# Side-chain preferences at a nanobody interface with a Roadblock/LAMTOR2 protein

The target is a Roadblock/LAMTOR2 domain-containing protein from Acidithiobacillaceae.

Target sequence: MSPERFHELTTQLHTASAQVEGTALISTDGAILYQEGETVADAGLIGIAGAAVMRLAEHIGSGLAECPAQEITIRCEKHAALFMPMGPGTLLMVVLPADADTRILAQPIMAFVEPQGAC

Starting nanobody, numbered sequentially along the chain: QVQLAETGGGLVQPGGARTLSCAASESVASILIIGWYRQAPGKPRELVAEIFRDGRLKYGDSLKGRFTISRDNAANTVNLQMNNLAPEDTALYYCNAYLEQGDVYRGYWGQGTQVTVSS

Predicted starting complex, target first:
Amino acid sequence: MSPERFHELTTQLHTASAQVEGTALISTDGAILYQEGETVADAGLIGIAGAAVMRLAEHIGSGLAECPAQEITIRCEKHAALFMPMGPGTLLMVVLPADADTRILAQPIMAFVEPQGAC
Amino acid sequence: QVQLAETGGGLVQPGGARTLSCAASESVASILIIGWYRQAPGKPRELVAEIFRDGRLKYGDSLKGRFTISRDNAANTVNLQMNNLAPEDTALYYCNAYLEQGDVYRGYWGQGTQVTVSS
Repeated sequence: MSPERFHELTTQLHTASAQVEGTALISTDGAILYQEGETVADAGLIGIAGAAVMRLAEHIGSGLAECPAQEITIRCEKHAALFMPMGPGTLLMVVLPADADTRILAQPIMAFVEPQGAC
Repeated sequence: QVQLAETGGGLVQPGGARTLSCAASESVASILIIGWYRQAPGKPRELVAEIFRDGRLKYGDSLKGRFTISRDNAANTVNLQMNNLAPEDTALYYCNAYLEQGDVYRGYWGQGTQVTVSS
């Protein structure tokens, strides 16, 4: 994904929801490729954890119906994190308030996802 | 760390004009994408205008050609000329910059400047 295309994605997320606090694009080895917002807390550790979550979701999707997982939401007391696969080796992380509806972001994000196997 | 400072907001009568200015702590000529977004209370943030490093311009669909963005390299600012303002233009206007720092692309937001259009 190019820097311009990541910028387009993040602006569409802000259009879809006033509650987006931060975004990052993470490689499956945990490296942060792109990031928006200085308020994304400890993005390095969250990136490592997100890569691990991605690997688990891959196994679960294969076991359930030969389908990759499309999204994972981790909801905590004050914040929520939405994780979505964006293509080979890449994961989008979006940080929101705990009471935010992460599902309104799925359609804007899907326009930027590289094709995966059919489900 | 990039800092963005918006100025030029305030109270404006309908049909009036105003220029917003964004001063950056980095050279505006070197920033990949820099521009303006706005957010009215209870609404999502939307694109107003942005300038790419190569000089390309992009405007939001709802502006009806009333707004002009320009880069002033000597003053190190990005300016938004707003004409024929209407109550629907009332919003908090944010400067946004997207630039390369090492191997990572990072986005930054200003704190915003309020434009209020009232009779």

Every statement about binding here derives from predicted structures, and nothing has been measured.

## CDR3 and the target strand

After the binder changes Val104 to Thr and Arg106 to Thr, the nanobody is predicted to hold the target more loosely than the reference (the best design so far, here the starting one). In the reference, these CDR3 residues lie beside a target strand: Val104 grazes target residues Ile32 to Gln35, and Arg106 hydrogen-bonds to target Gln35. The variant has no reliable bound structure, so the loss cannot be traced to a contact.

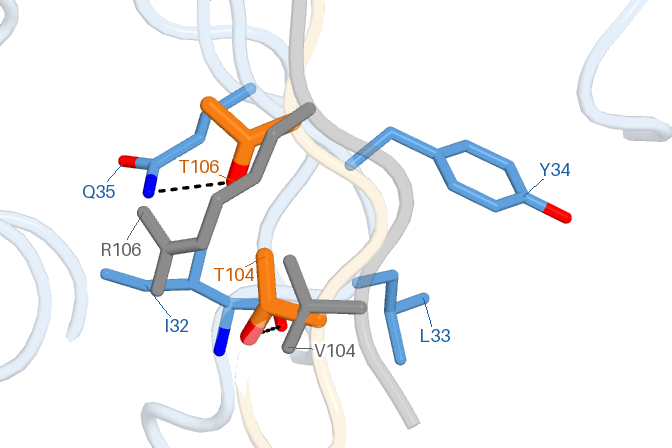
Val104 to Thr and Arg106 to Thr beside target Ile32 to Gln35, with old side chains gray, new ones orange and target residues blue. Each close-up shows one of several predicted models, with close polar atoms joined by dashes; the text follows the consensus of the predictions, so the two can differ.

With the reference as the baseline, Leu57 to Ile and Arg106 to Thr lower predicted affinity. Leu57, in CDR2, has no persistent contact with the target. Suspicion falls on Thr106, shared with the previous design, but it is not tested alone and the binder's placement is uncertain.

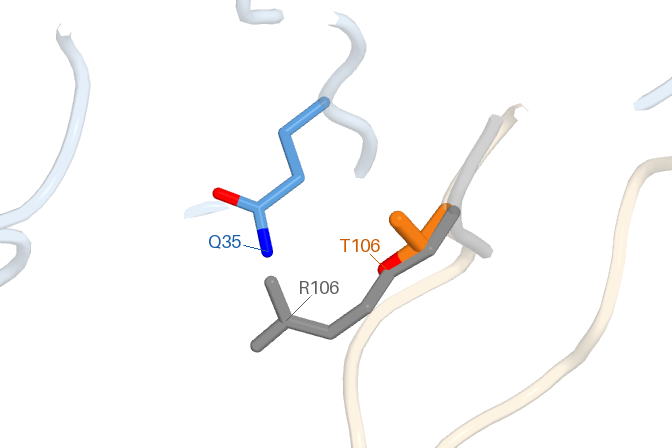
Arg106 to Thr beside target Gln35.

Consider Val104 to Trp with Gly107 to Val. The pair is predicted to hurt binding. Gly107 pairs its backbone with that of target Gln35, and a branched side chain could crowd this pairing, as could a bulky indole at 104. Without a dependable model, both explanations are conjecture.

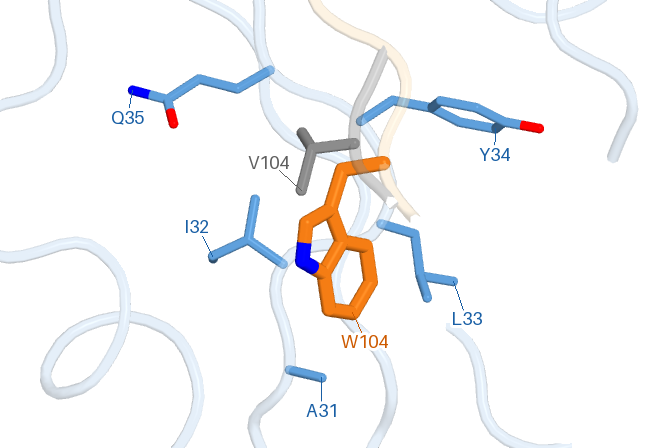
Val104 to Trp beside target Ala31 to Gln35.

With Asn96 to Lys, Tyr98 to Arg and Gly107 to Phe, the modelled complex seems more loosely bound. Asn96 only brushes target His7 and Glu36, whereas Tyr98 rests against Pro3, Phe6 and His7 of the target helix. A flexible, charged arginine probably suits that patch of rings poorly, although no trustworthy structure separates the three effects. The starting design remains the reference.

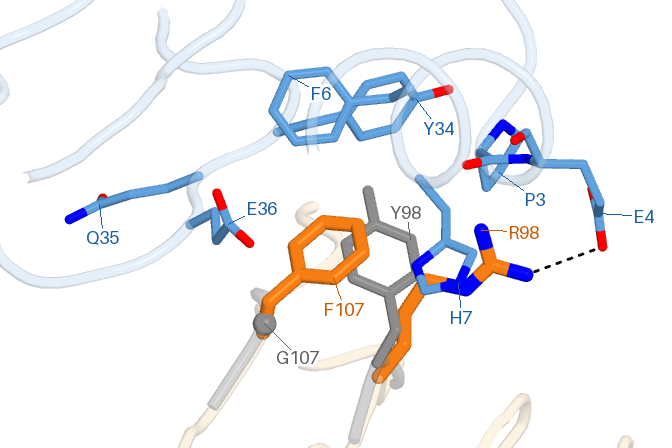
Gly107 to Phe and Tyr98 to Arg near target Pro3, Phe6, His7 and Gln35.

For Phe52 to Lys with Tyr105 to Trp, the predicted binding outlook is positive, and both changes enter the reference. Trp105 retains the tyrosine's packing against target Pro3 and Tyr34, while its backbone pairing extends from target Gln35 to include Leu33. In CDR2, Lys52 makes less contact with target Glu4 than phenylalanine does. In the framework, Tyr37 gains a hydrogen bond to target Thr11 and Arg45 loses its backbone bond to target His14. The larger ring may settle CDR3 against the strand, though its contribution is not isolated.

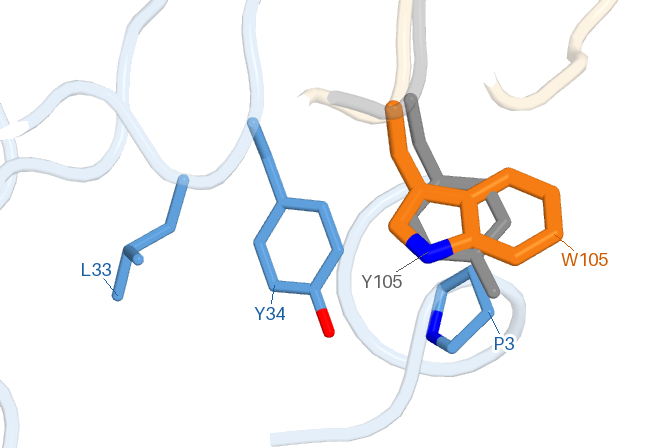
Tyr105 to Trp beside target Pro3, Leu33 and Tyr34.

## The target helix and the loop at Ile32

After Leu32 to Ile, Tyr98 to His and Arg106 to Tyr, the binder is expected to hold on far more loosely than the reference. The original residues respectively touch target Glu4, cover target Phe6 and His7, and hydrogen-bond to target Gln35. The smaller, more polar histidine may cover the helix less well, but the variant cannot be placed with confidence.

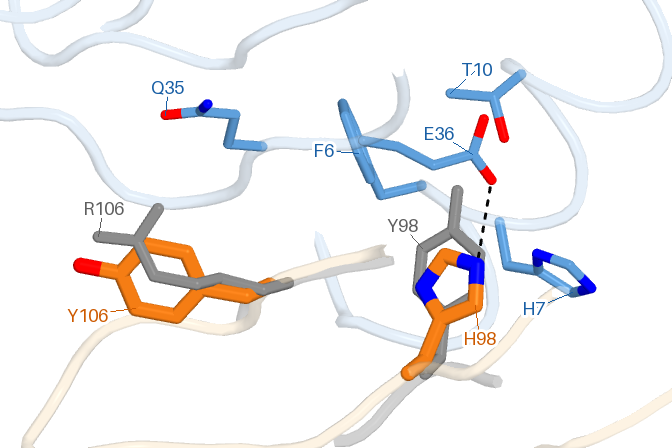
Tyr98 to His and Arg106 to Tyr near target Phe6, His7 and Gln35.

Relative to the reference, Tyr98 to Phe and Val104 to Thr raise predicted affinity, and both are carried forward. Phe98 keeps contact with target Phe6 and His7 and also reaches Pro3, suggesting that the ring matters more than the hydroxyl. Thr104 is shaped like valine and preserves its packing against target Ile32 and Tyr34, while its hydroxyl adds a hydrogen bond to the backbone of target Ile32. Either change, or both, could account for the gain.

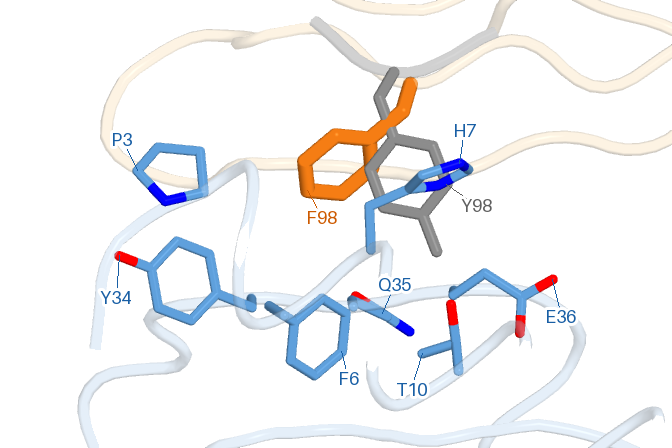
Tyr98 to Phe among target Pro3, Phe6, His7 and Tyr34.

We turn to Leu32 to Phe with Glu50 to Ser. These changes are predicted to weaken binding. In CDR1, Phe32 lies against target Glu4 as leucine does, but in CDR2 the short Ser50 loses the glutamate's hydrogen bond to target His7. Binder Tyr37 also loses its bond to that histidine, and binder Ile33 leaves target Glu4. New links from Lys52 to target Glu4 and from Asn96 to target His7 apparently fail to compensate.

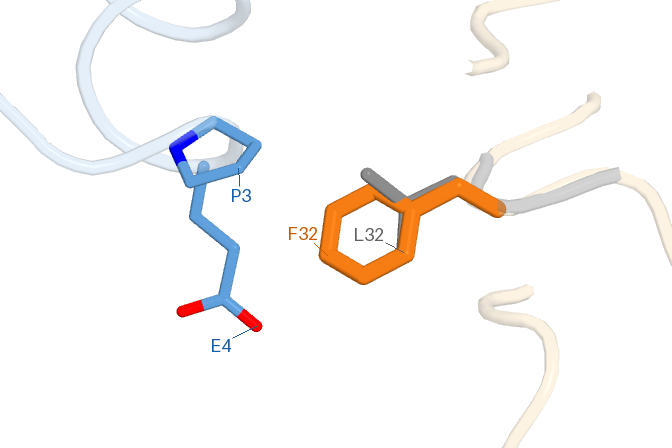
Leu32 to Phe beside target Pro3 and Glu4.

With Phe98 to Leu, Leu99 to Ile and Thr104 to Val, the computed complex appears less tightly bound. Leu98 trades target Phe6 for Tyr34, and Val104, lacking a hydroxyl, gives up the bond to target Ile32. Position 99 makes no lasting contact in either form. Hydrogen bonds elsewhere are both gained and lost, including the loss of one between Gly107 and target Gly37, so the missing ring and hydroxyl are only likely causes.

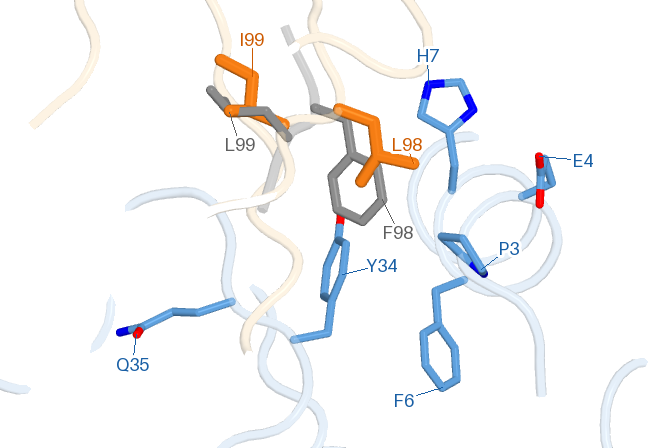
Phe98 to Leu and Leu99 to Ile near target Pro3, Phe6, His7 and Tyr34.

For Phe98 to Thr, Thr104 to Val and Trp105 to Met, the predicted outlook is strongly negative. Thr98 scarcely reaches target His7 and leaves Pro3 and Phe6, while Val104 again lacks the bond to target Ile32. Met105 keeps the tryptophan's packing partners and backbone bonds, which points toward 98 and 104 as the main sources of the loss. A new salt bridge from Lys52 to target Glu4 does not rescue the design.

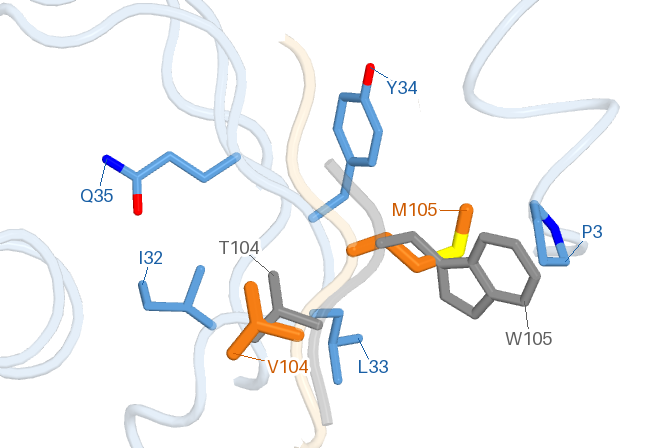
Trp105 to Met and Thr104 to Val near target Pro3 and Ile32 to Gln35.

After Ile33 to Leu, Lys52 to Arg and Thr104 to Ser, the binder's predicted grip is much looser than that of the reference. Ile33, in CDR1, sits against target Glu4 and His7, while Lys52 only skims that glutamate. Serine retains the hydroxyl of Thr104 but lacks its methyl group. Exact shape may matter even in such conservative changes, but no reliable structure shows how.

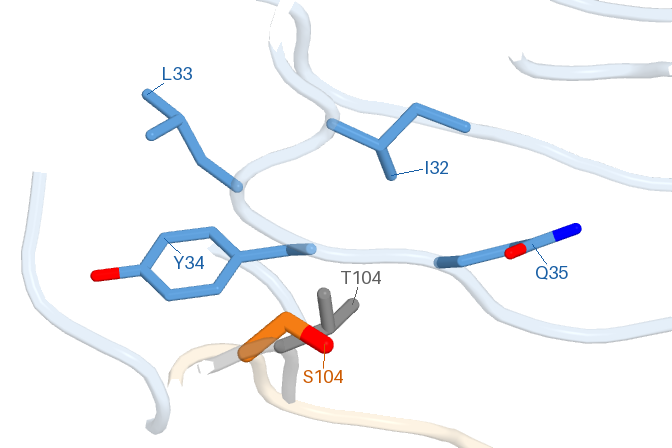
Thr104 to Ser beside target Ile32 to Gln35.

## CDR2 and target Glu4

Taking the reference as the baseline, Lys52 to Phe, Leu57 to Ile and Arg106 to Thr increase computed affinity, and this design becomes the reference. The restored Phe52 lies against target Glu4, and binder Arg56 forms a salt bridge with the same residue. Thr106 maintains both the hydrogen bond and the packing with target Gln35, which Thr104 now also touches. Ile57 makes no stable contact. The same changes at 57 and 106 fare worse in the starting design, so their effect seems to depend on the surrounding CDR3 sequence.

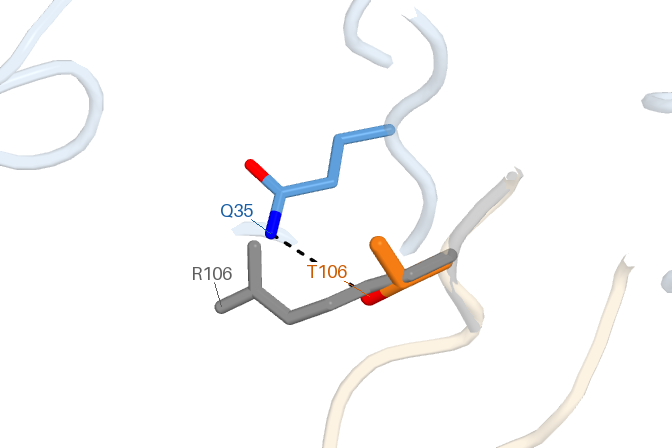
Arg106 to Thr next to target Gln35.

Consider now Arg56 to Val, Phe98 to Val and Asp103 to Trp. Together they are predicted to hurt binding severely. Val56 cannot form the salt bridge to target Glu4, and Val98 retains only His7 of its target partners. Trp103, despite its size, remains as peripheral as the aspartate. Binder Trp105 also loses target Tyr34. Removing both a charge pair and a ring from the helix plausibly explains the size of the effect.

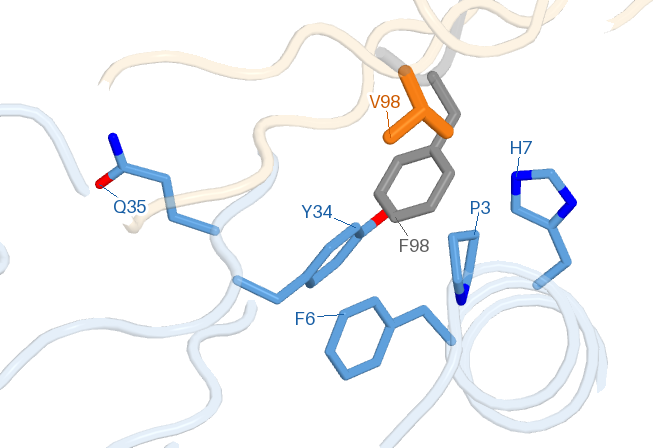
Phe98 to Val near target Pro3, Phe6, His7 and Tyr34.

With Ile33 to Thr, Arg56 to Gln and Asp103 to Asn, the modelled complex seems far more loosely bound. Thr33 exchanges packing against target Glu4 and His7 for a hydrogen bond to the histidine, neutral Gln56 loses the salt bridge, and Asn103 stays marginal. Binder Phe52 also leaves target Glu4, although binder Leu32 now touches it. The loss probably reflects the breakup of the cluster around this glutamate.

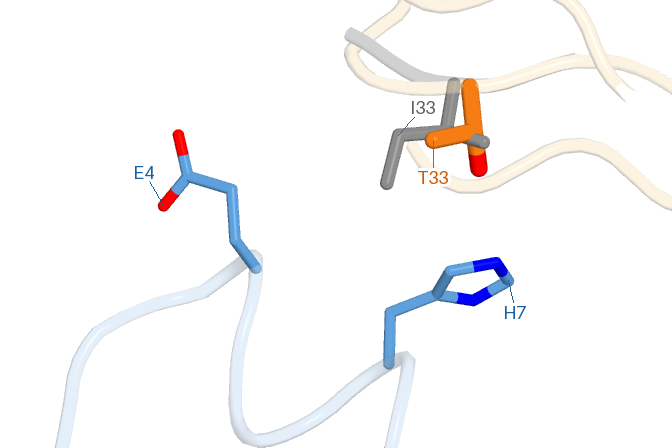
Ile33 to Thr beside target Glu4 and His7.

## The paired strands and CDR1

For Trp105 to Met with Thr106 to Leu, the computed binding outlook is sharply negative. In the reference, Trp105 spans target Pro3 and Tyr34, and Thr106 hydrogen-bonds to target Gln35. Methionine offers no broad ring and leucine no hydroxyl, but the variant's position is too uncertain to show which matters.

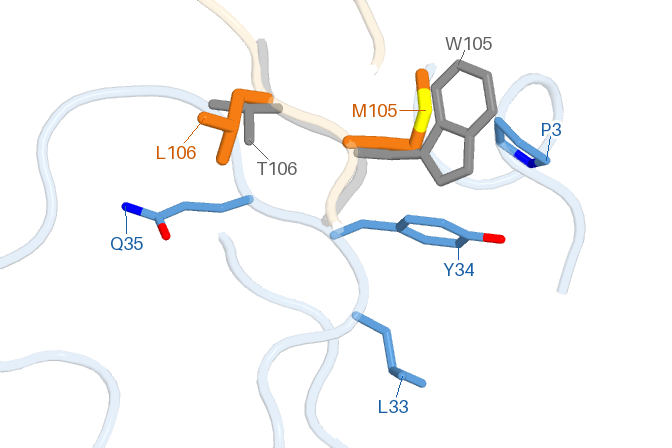
Trp105 to Met and Thr106 to Leu near target Pro3, Leu33, Tyr34 and Gln35.

After Phe98 to His and Gly107 to His, the binder is predicted to hold the target far less tightly than the reference does. One histidine would bring polarity to the patch at target Pro3, Phe6 and His7, and the other would add bulk where the backbone meets target Gln35. These are inferences from the reference, since the variant yields no credible bound arrangement.

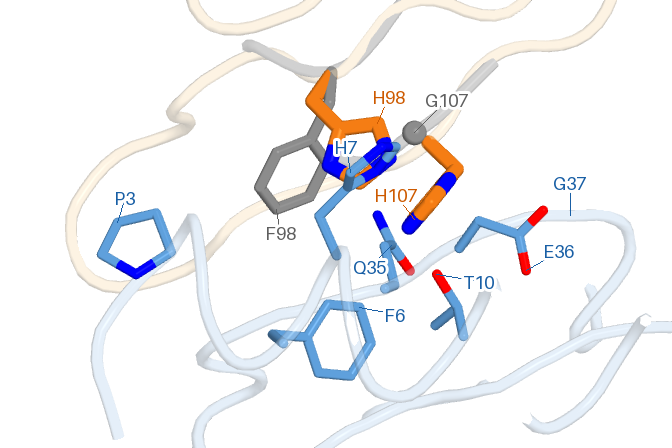
Phe98 to His and Gly107 to His, laid onto the reference's pose, near target Pro3, Phe6, His7 and Gln35 to Gly37.

Against the reference, Ile33 to Tyr and Thr106 to Leu greatly lower predicted affinity. Tyr33 packs against and hydrogen-bonds to target His7 but leaves Glu4, while Leu106 loses the bond to target Gln35 and hardly reaches it. Binder Phe52 shifts from target Glu4 to His7, and binder Tyr37 loses its bond to target His7 and its packing against Thr11. The large ring at 33 may disturb its neighbours along the helix.

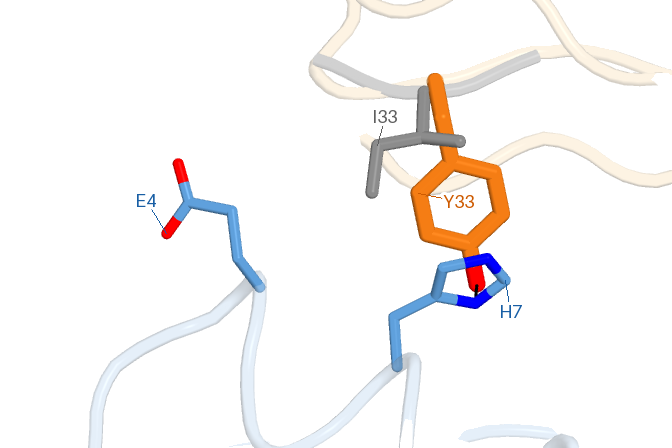
Ile33 to Tyr beside target Glu4 and His7.

## The interface as a whole

The best design overall carries Leu57 to Ile, Tyr98 to Phe, Val104 to Thr, Tyr105 to Trp and Arg106 to Thr. It is predicted to bind far better than the starting nanobody, through a confidently modelled interface.

Final sequence: QVQLAETGGGLVQPGGARTLSCAASESVASILIIGWYRQAPGKPRELVAEIFRDGRIKYGDSLKGRFTISRDNAANTVNLQMNNLAPEDTALYYCNAFLEQGDTWTGYWGQGTQVTVSS

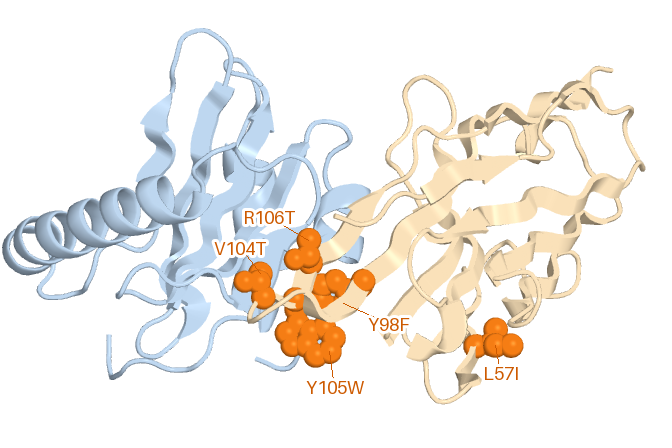
The final complex, with the target pale blue, the binder pale orange and side chains that differ from the start as orange spheres.

The predictions favor a binder that engages the target's strand and helix together. Along the strand, they favor backbone pairing through Trp105 and Gly107, a broad ring at 105, and threonine at 104 to combine packing with a hydrogen bond. Position 106 suits a side chain that can hydrogen-bond to target Gln35. The threonines at 104 and 106 depend on context, since together they lower the starting design's predicted affinity.

On the helix, the predictions favor phenylalanine at 98 and a cluster of Ile33, Phe52 and positively charged Arg56 around target Glu4, with binder Glu50 and Tyr37 bonding to target His7. Framework Pro44 and Trp109 contact target Thr15 and Glu36 respectively, though neither is varied.

Because every design combines changes, the cautions are provisional. The predictions argue against aliphatic or strongly polar residues at 98, added bulk at 107, leucine at 106, reshaping Ile33, and removing the charged side chains at 50 and 56.